# A helical minibinder against staphylococcal IcaR

The binder covers a mostly helical face of IcaR, the repressor of the staphylococcal icaADBC biofilm operon. Hydrophobic side chains run along the middle of this surface, with charged and polar groups among and around them. The 92-residue binder lays two helices across it.

Target: MTLGVKQQIIENAISLFSENGYEGTTLNQIASSVDIKKASLYYHYANKEEIYRSCVNTCINYFINFIEESHNHSVYSVQSLHKFLFDFIFNIDEKYIRLYLQLSYAPYQFKDEFLEQIKNIHLILDAKIAKYYNNIDFDVNKEEFTTIILMFLESWYLKCCFIHRYGVLEKFKPSFENELSSLFKAIHTVP

Starting binder: MKKKKKKKKKKKRKEREMKILEKYAERLAKRILAYGEKELKEIDDDDDDDDDDDEEKKEKKERKRERVLSVARFLFSLIKNSYEDVIEVFLQ

Modelled complex:
Amino acid sequence: MTLGVKQQIIENAISLFSENGYEGTTLNQIASSVDIKKASLYYHYANKEEIYRSCVNTCINYFINFIEESHNHSVYSVQSLHKFLFDFIFNIDEKYIRLYLQLSYAPYQFKDEFLEQIKNIHLILDAKIAKYYNNIDFDVNKEEFTTIILMFLESWYLKCCFIHRYGVLEKFKPSFENELSSLFKAIHTVP
Amino acid sequence: MKKKKKKKKKKKRKEREMKILEKYAERLAKRILAYGEKELKEIDDDDDDDDDDDEEKKEKKERKRERVLSVARFLFSLIKNSYEDVIEVFLQ
Repeated sequence: MTLGVKQQIIENAISLFSENGYEGTTLNQIASSVDIKKASLYYHYANKEEIYRSCVNTCINYFINFIEESHNHSVYSVQSLHKFLFDFIFNIDEKYIRLYLQLSYAPYQFKDEFLEQIKNIHLILDAKIAKYYNNIDFDVNKEEFTTIILMFLESWYLKCCFIHRYGVLEKFKPSFENELSSLFKAIHTVP
Repeated sequence: MKKKKKKKKKKKRKEREMKILEKYAERLAKRILAYGEKELKEIDDDDDDDDDDDEEKKEKKERKRERVLSVARFLFSLIKNSYEDVIEVFLQ
């Protein structure tokens, strides 16, 4: 019961922060979104910074869980790598993608804290990509492979943040398929 | 009045999103340049000049160099395509 209100506050605040940023979101907006008074909000959180940190932590855990739950597939192949990359782009809730991309522009007081959390996601993602590398014969070393794949994902996350808002993400799925295929061809070596 | 306020809010959101796009793309472009510089340097440094089987080794080195440049060009094209896609969506 009481846990439900605290969780509702975080879920709605994530949507508000993802749309408006930290500075563009007010405590009144957050309280209104869960149909409580601002005073009641303070029963759960001391200030806007505490709410924002909880939202960011929830977002980071969402990405970690997504990456780790994809590990439940026992097959590491080109096809399952393709599916992992596709799902990481197209099957993540856009509010988390949007909030994640804003972390680089977070207010200065959060900068070091959020950079450490981003580093942790990158370490987990690197480890996941490395498992695919160990089971697929590409002609680049592991470090080069993971770097290239991460840059590819980052370019698509840049695009997804805006395309999701306008409801056209499905239009770009064929483009993703072509671009990823081209990338795999580029990192295959001919003897 | 209501229409004007909604139109102004929508314009501010597009401007904010465009700033995020520009800064993120700049960072990504710098990473792609760093990748290219690192890999090209490693190709040159990994070359043992004491080896005397030059023709086959030179061909492998040149193919690897061409691959690195092709990958970098491809990744830059993704940034360009992202700008074009976002602008197209904004104009609709």

Nothing here is measured in the lab: structures and outcomes alike come from computational prediction. Each round alters the parent, the best design so far, and is compared with it.

## Round 1: E17D

With E17D, predicted affinity is essentially unchanged, and the parent stays. On the binder's first helix, E17 forms salt bridges with target R98 and R165. The shorter aspartate keeps R165, loses R98 and hydrogen bonds to target Y166, so the gains may offset the losses.

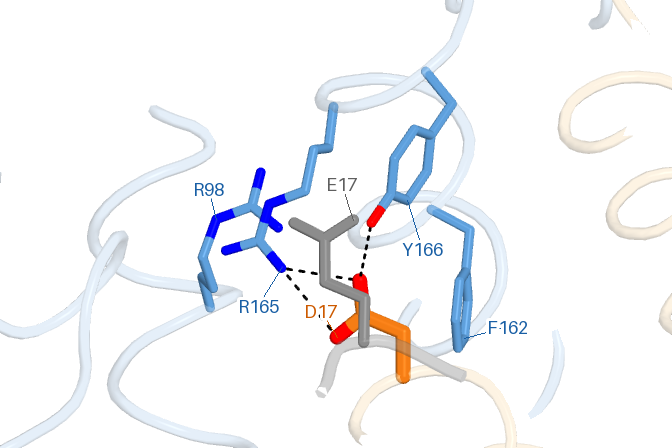
Binder E17D near target R98, F162, R165 and Y166, with the old side chain gray, the new one orange and target residues blue. These views use one predicted model apiece and draw its polar contacts as dashes; a bond that most other predictions lack is treated as absent in the text.

## Round 2: S82G

S82G makes no real difference to predicted binding and is not kept. The serine, on the second helix, hydrogen bonds to the backbone of target S155 and rests against K159. Glycine only brushes K159, which suggests that serine's contacts contribute little.

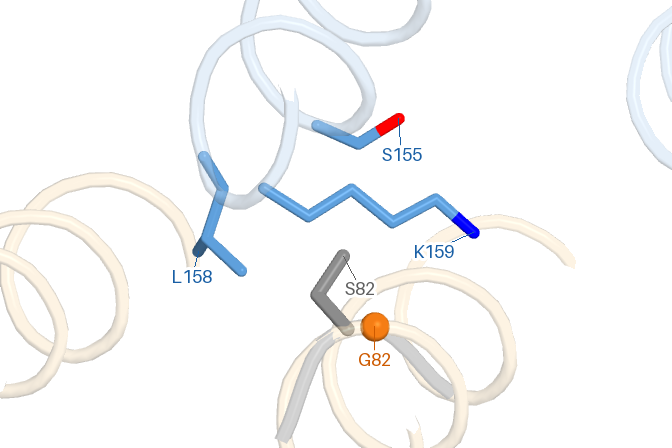
Binder S82G beside target S155, L158 and K159.

## Round 3: L28E and E88D

Together, L28E and E88D weaken the modelled interaction, and both are dropped. Binder L28 nestles against target M151, E154 and S155, whereas glutamate gives up that packing and brings a negative charge close to E154. On the second helix, D88 loses the salt bridge that E88 makes with target K171. Repulsion at position 28 is a plausible cause, though neither change is isolated.

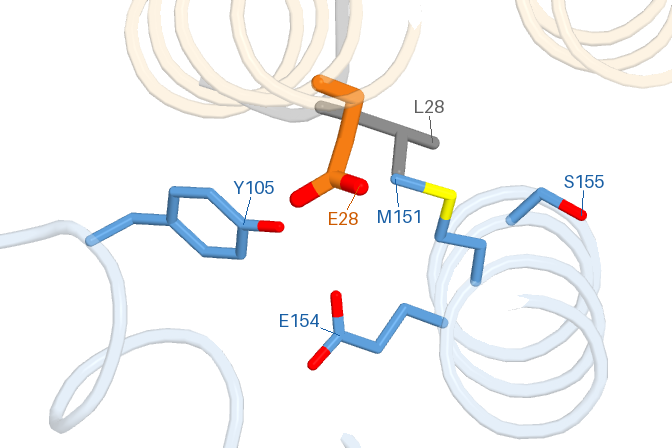
Binder L28E among target Y105, M151, E154 and S155.

## Round 4: R31S and R67K

The design with R31S and R67K is predicted to bind more weakly, so the parent stands. Binder R31 lies along target M151 and pairs with E154, while serine merely grazes the methionine. On the second helix, K67 trades the arginine's salt bridge with target E144 for one with D139 and hydrogen bonds to the A186 backbone. The uncompensated loss at 31 looks the likelier cost, but the two cannot be separated.

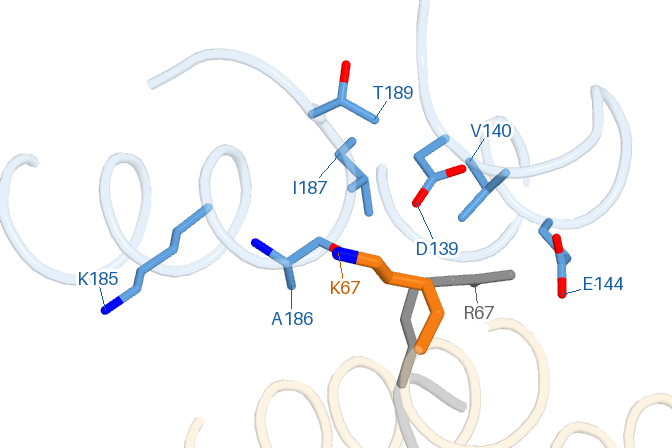
Binder R67K with target D139, V140, E144 and A186 among its neighbours.

## Round 5: E39D

Predicted affinity falls steeply with E39D, which is discarded. E39, on the first helix, touches target E144 despite their like charges. With aspartate, the complex can no longer be modelled reliably. The original contacts do not explain so large an effect from removing a methylene.

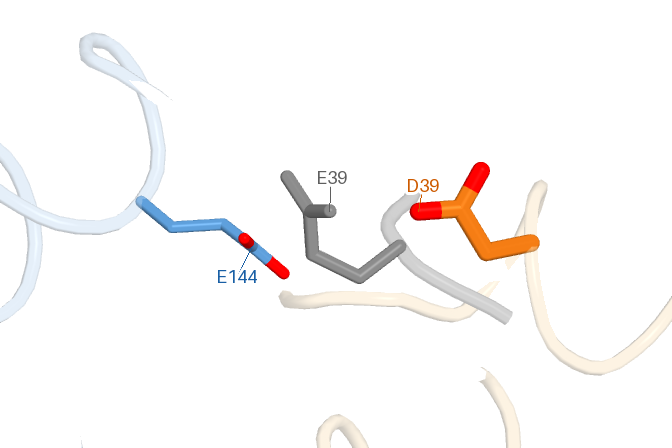
Binder E39D next to target E144.

## Round 6: E17R and E39D

Combining E17R with E39D is predicted to impair binding severely, and the parent remains. Again the binder's placement is uncertain. An arginine at 17 could be repelled by target R98 and R165, the glutamate's partners, but E39D alone already causes a large drop, so E17R's share is unknown.

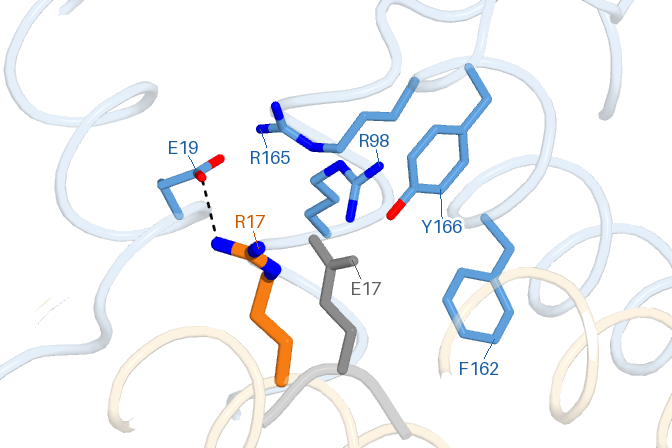
Binder E17R near target E19, R98, F162, R165 and Y166.

## Round 7: L78E

The modelled interaction gets weaker with L78E, and leucine is retained. From the second helix, L78 contacts target F152, S155 and E179. Glutamate keeps only E179, whose charge it shares, so lost hydrophobic packing and repulsion probably both count.

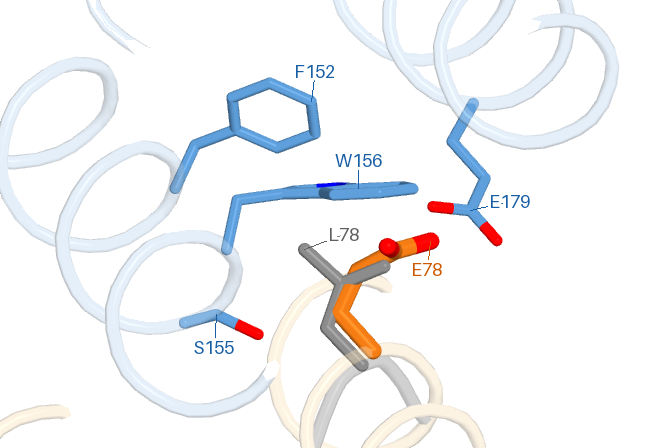
Binder L78E among target F152, S155, W156 and E179.

## Round 8: R27V and I32W

R27V with I32W lowers predicted affinity, and neither goes forward. In the parent's first helix, R27 hydrogen bonds to target S104 and I32 just reaches M151. Valine cannot make that bond and tryptophan may be too bulky, but without a reliable model of the complex both ideas are conjecture.

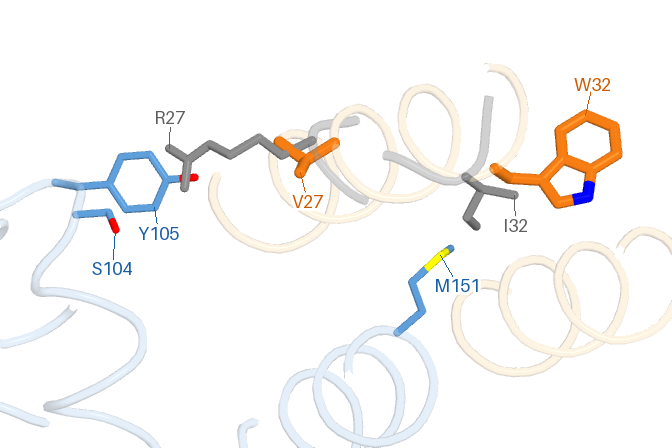
Binder R27V and I32W with target S104, Y105 and M151.

## Round 9: Y35F and I79L

Y35F and I79L are together predicted to improve binding, and this design becomes the parent. On the first helix, phenylalanine gives up the tyrosine's hydrogen bond to target E144, keeps the ring against E144, I148 and M151, and adds T147. On the second, L79 lightly contacts target S155 and L158, where isoleucine had no consistent partner. A better hydrophobic fit is a reasonable reading, with the credit unassigned. Binder E88 also loses its bridge to target K171, so that pairing appears dispensable.

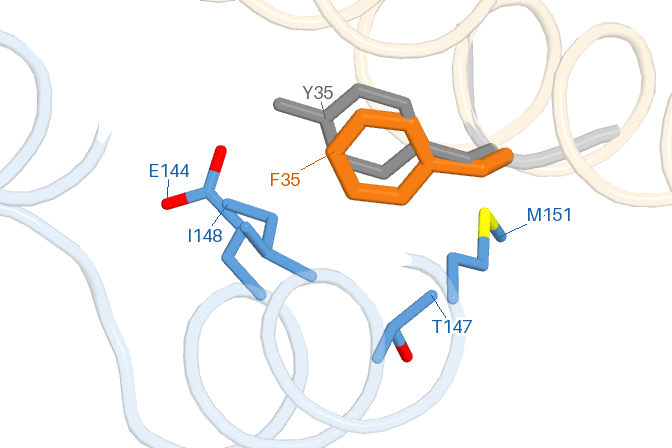
Binder Y35F against target E144, T147, I148 and M151.

## Round 10: S82N

With S82N the modelled interaction gets stronger, and the change is carried forward. Asparagine preserves the hydrogen bond to the target S155 backbone and adds bonds to S155 and K159. Since glycine does about as well as serine, the benefit probably comes from the amide's longer reach and extra bonding capacity.

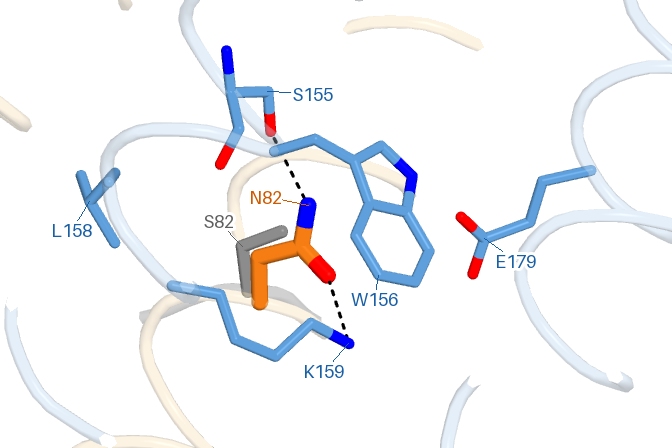
Binder S82N near target S155, W156, L158, K159 and E179.

## Round 11: E42R

E42R leaves predicted affinity about where it was and is not adopted. This first-helix glutamate has no persistent target partner, and arginine only skims target N141. The position seems too peripheral for the charge reversal to matter.

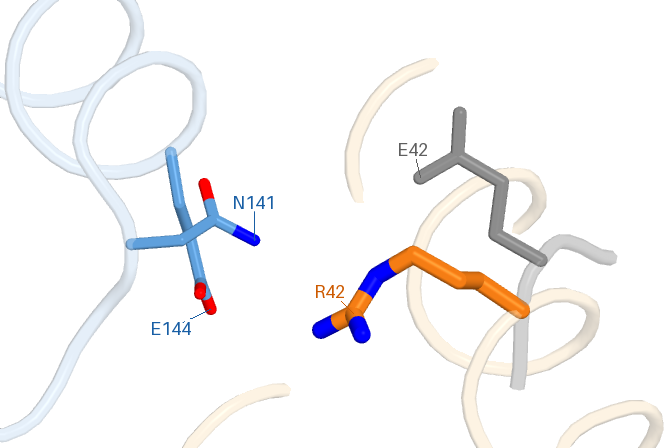
Binder E42R near target N141 and E144.

## Round 12: L28Y

L28Y is predicted to impair binding, so leucine stays. Tyrosine still meets target M151 and S155 but loses E154. Nearby, binder Y24 loses its hydrogen bond to the target E154 backbone, and binder F35 comes away from M151. The larger ring may unsettle its neighbours, and with round 3 this points to a site suited to a medium-sized aliphatic group.

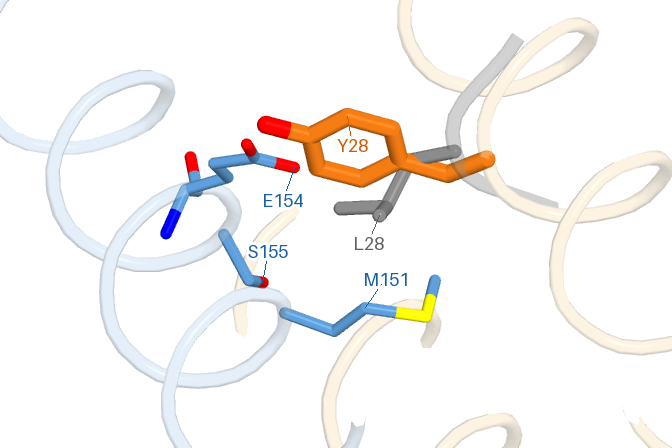
Binder L28Y against target M151, E154 and S155.

## Round 13: F74M

Predicted binding holds roughly steady with F74M, and the parent is unchanged. F74, on the second helix, covers target E179, S182 and L183, and methionine keeps the latter two. A flexible hydrophobic chain apparently substitutes for the ring. Binder Y24 again loses its backbone hydrogen bond, so that loss alone is unlikely to explain round 12.

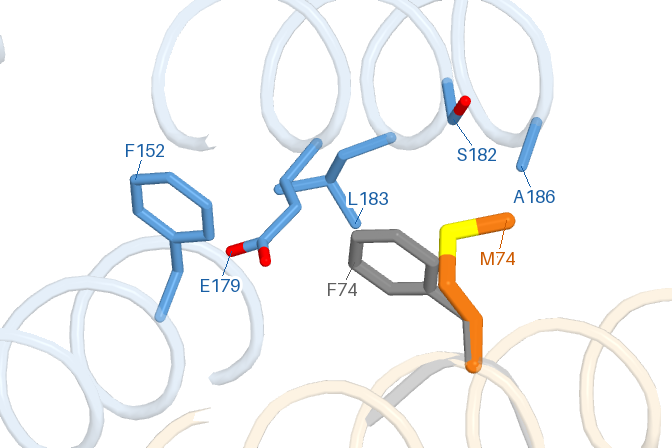
Binder F74M beside target F152, E179, S182, L183 and A186.

## Round 14: K23Q and N82S

Predicted affinity falls when K23Q is paired with N82S, and both are set aside. On the first helix, glutamine leans on target Y105 just as lysine does. Serine at 82 keeps the bond to the target S155 backbone but forfeits asparagine's additional bonds to S155 and K159. Round 10 makes this reversion the likely cause, although K23Q is not tested alone.

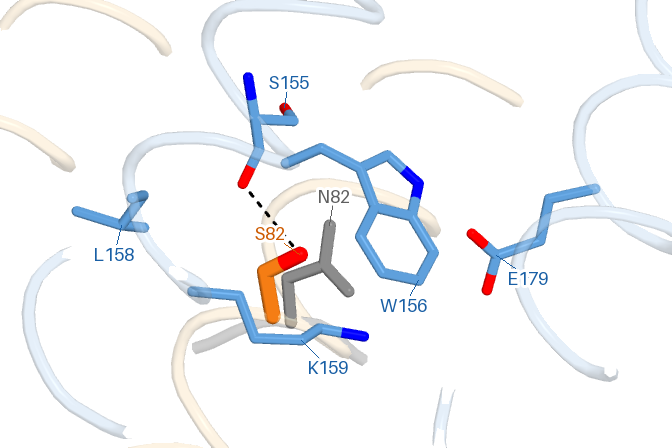
Binder N82S near target S155, W156, L158, K159 and E179.

## Round 15: R67Q

The R67Q design is predicted to bind more tightly and becomes the parent. Here R67 hydrogen bonds to the target D139 backbone, contacts V140 and pairs with E144. Glutamine lets go of V140 and E144 but bonds to the backbones of both D139 and A186, while binder K64 takes over the salt bridge with E144. Farther off, binder R13 gains a bridge to target E19. The amide may suit these backbone groups better, though the rearrangements could also contribute.

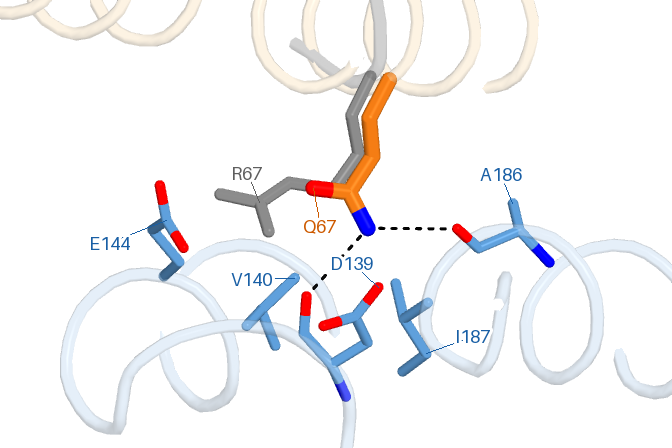
Binder R67Q among target D139, V140, E144, A186 and I187.

## The resulting design

The best design carries Y35F, R67Q, I79L and S82N. It has a confidently modelled interface and is predicted to bind far more tightly than the starting binder.

Final binder: MKKKKKKKKKKKRKEREMKILEKYAERLAKRILAFGEKELKEIDDDDDDDDDDDEEKKEKKERKREQVLSVARFLFSLLKNNYEDVIEVFLQ

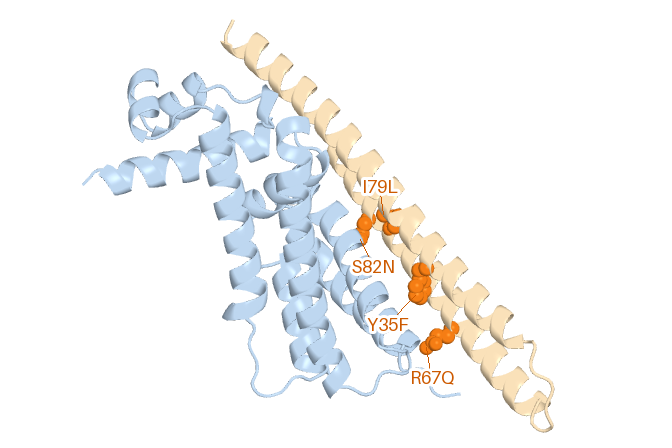
The whole final complex, with the target pale blue, the binder pale orange and side chains that differ from the start as orange spheres.

## What IcaR wants from a binder

The predictions favor a hydrophobic centre, with binder L28 and L78 against the target helix bearing M151, F152 and S155. F35 and L79 are favored as a pair, and position 74 accepts phenylalanine or methionine. Binder I20, L21, Y24, L75 and V86 extend this packing, but their roles rest on modelled contacts alone.

At the polar margins, the predictions favor amides: asparagine at 82 for target S155 and K159, and glutamine at 67 for the D139 and A186 backbones. Either acidic residue serves at 17, facing target R165, and R31 is probably worth keeping opposite target E154.

They disfavor glutamate at 78, tyrosine at 28 and, most strongly, aspartate at 39, where glutamate should stay even though the reason is unclear. Glutamate at 28 and the R27V and I32W combination are also best avoided, with the caveat that these changes are tested only in pairs.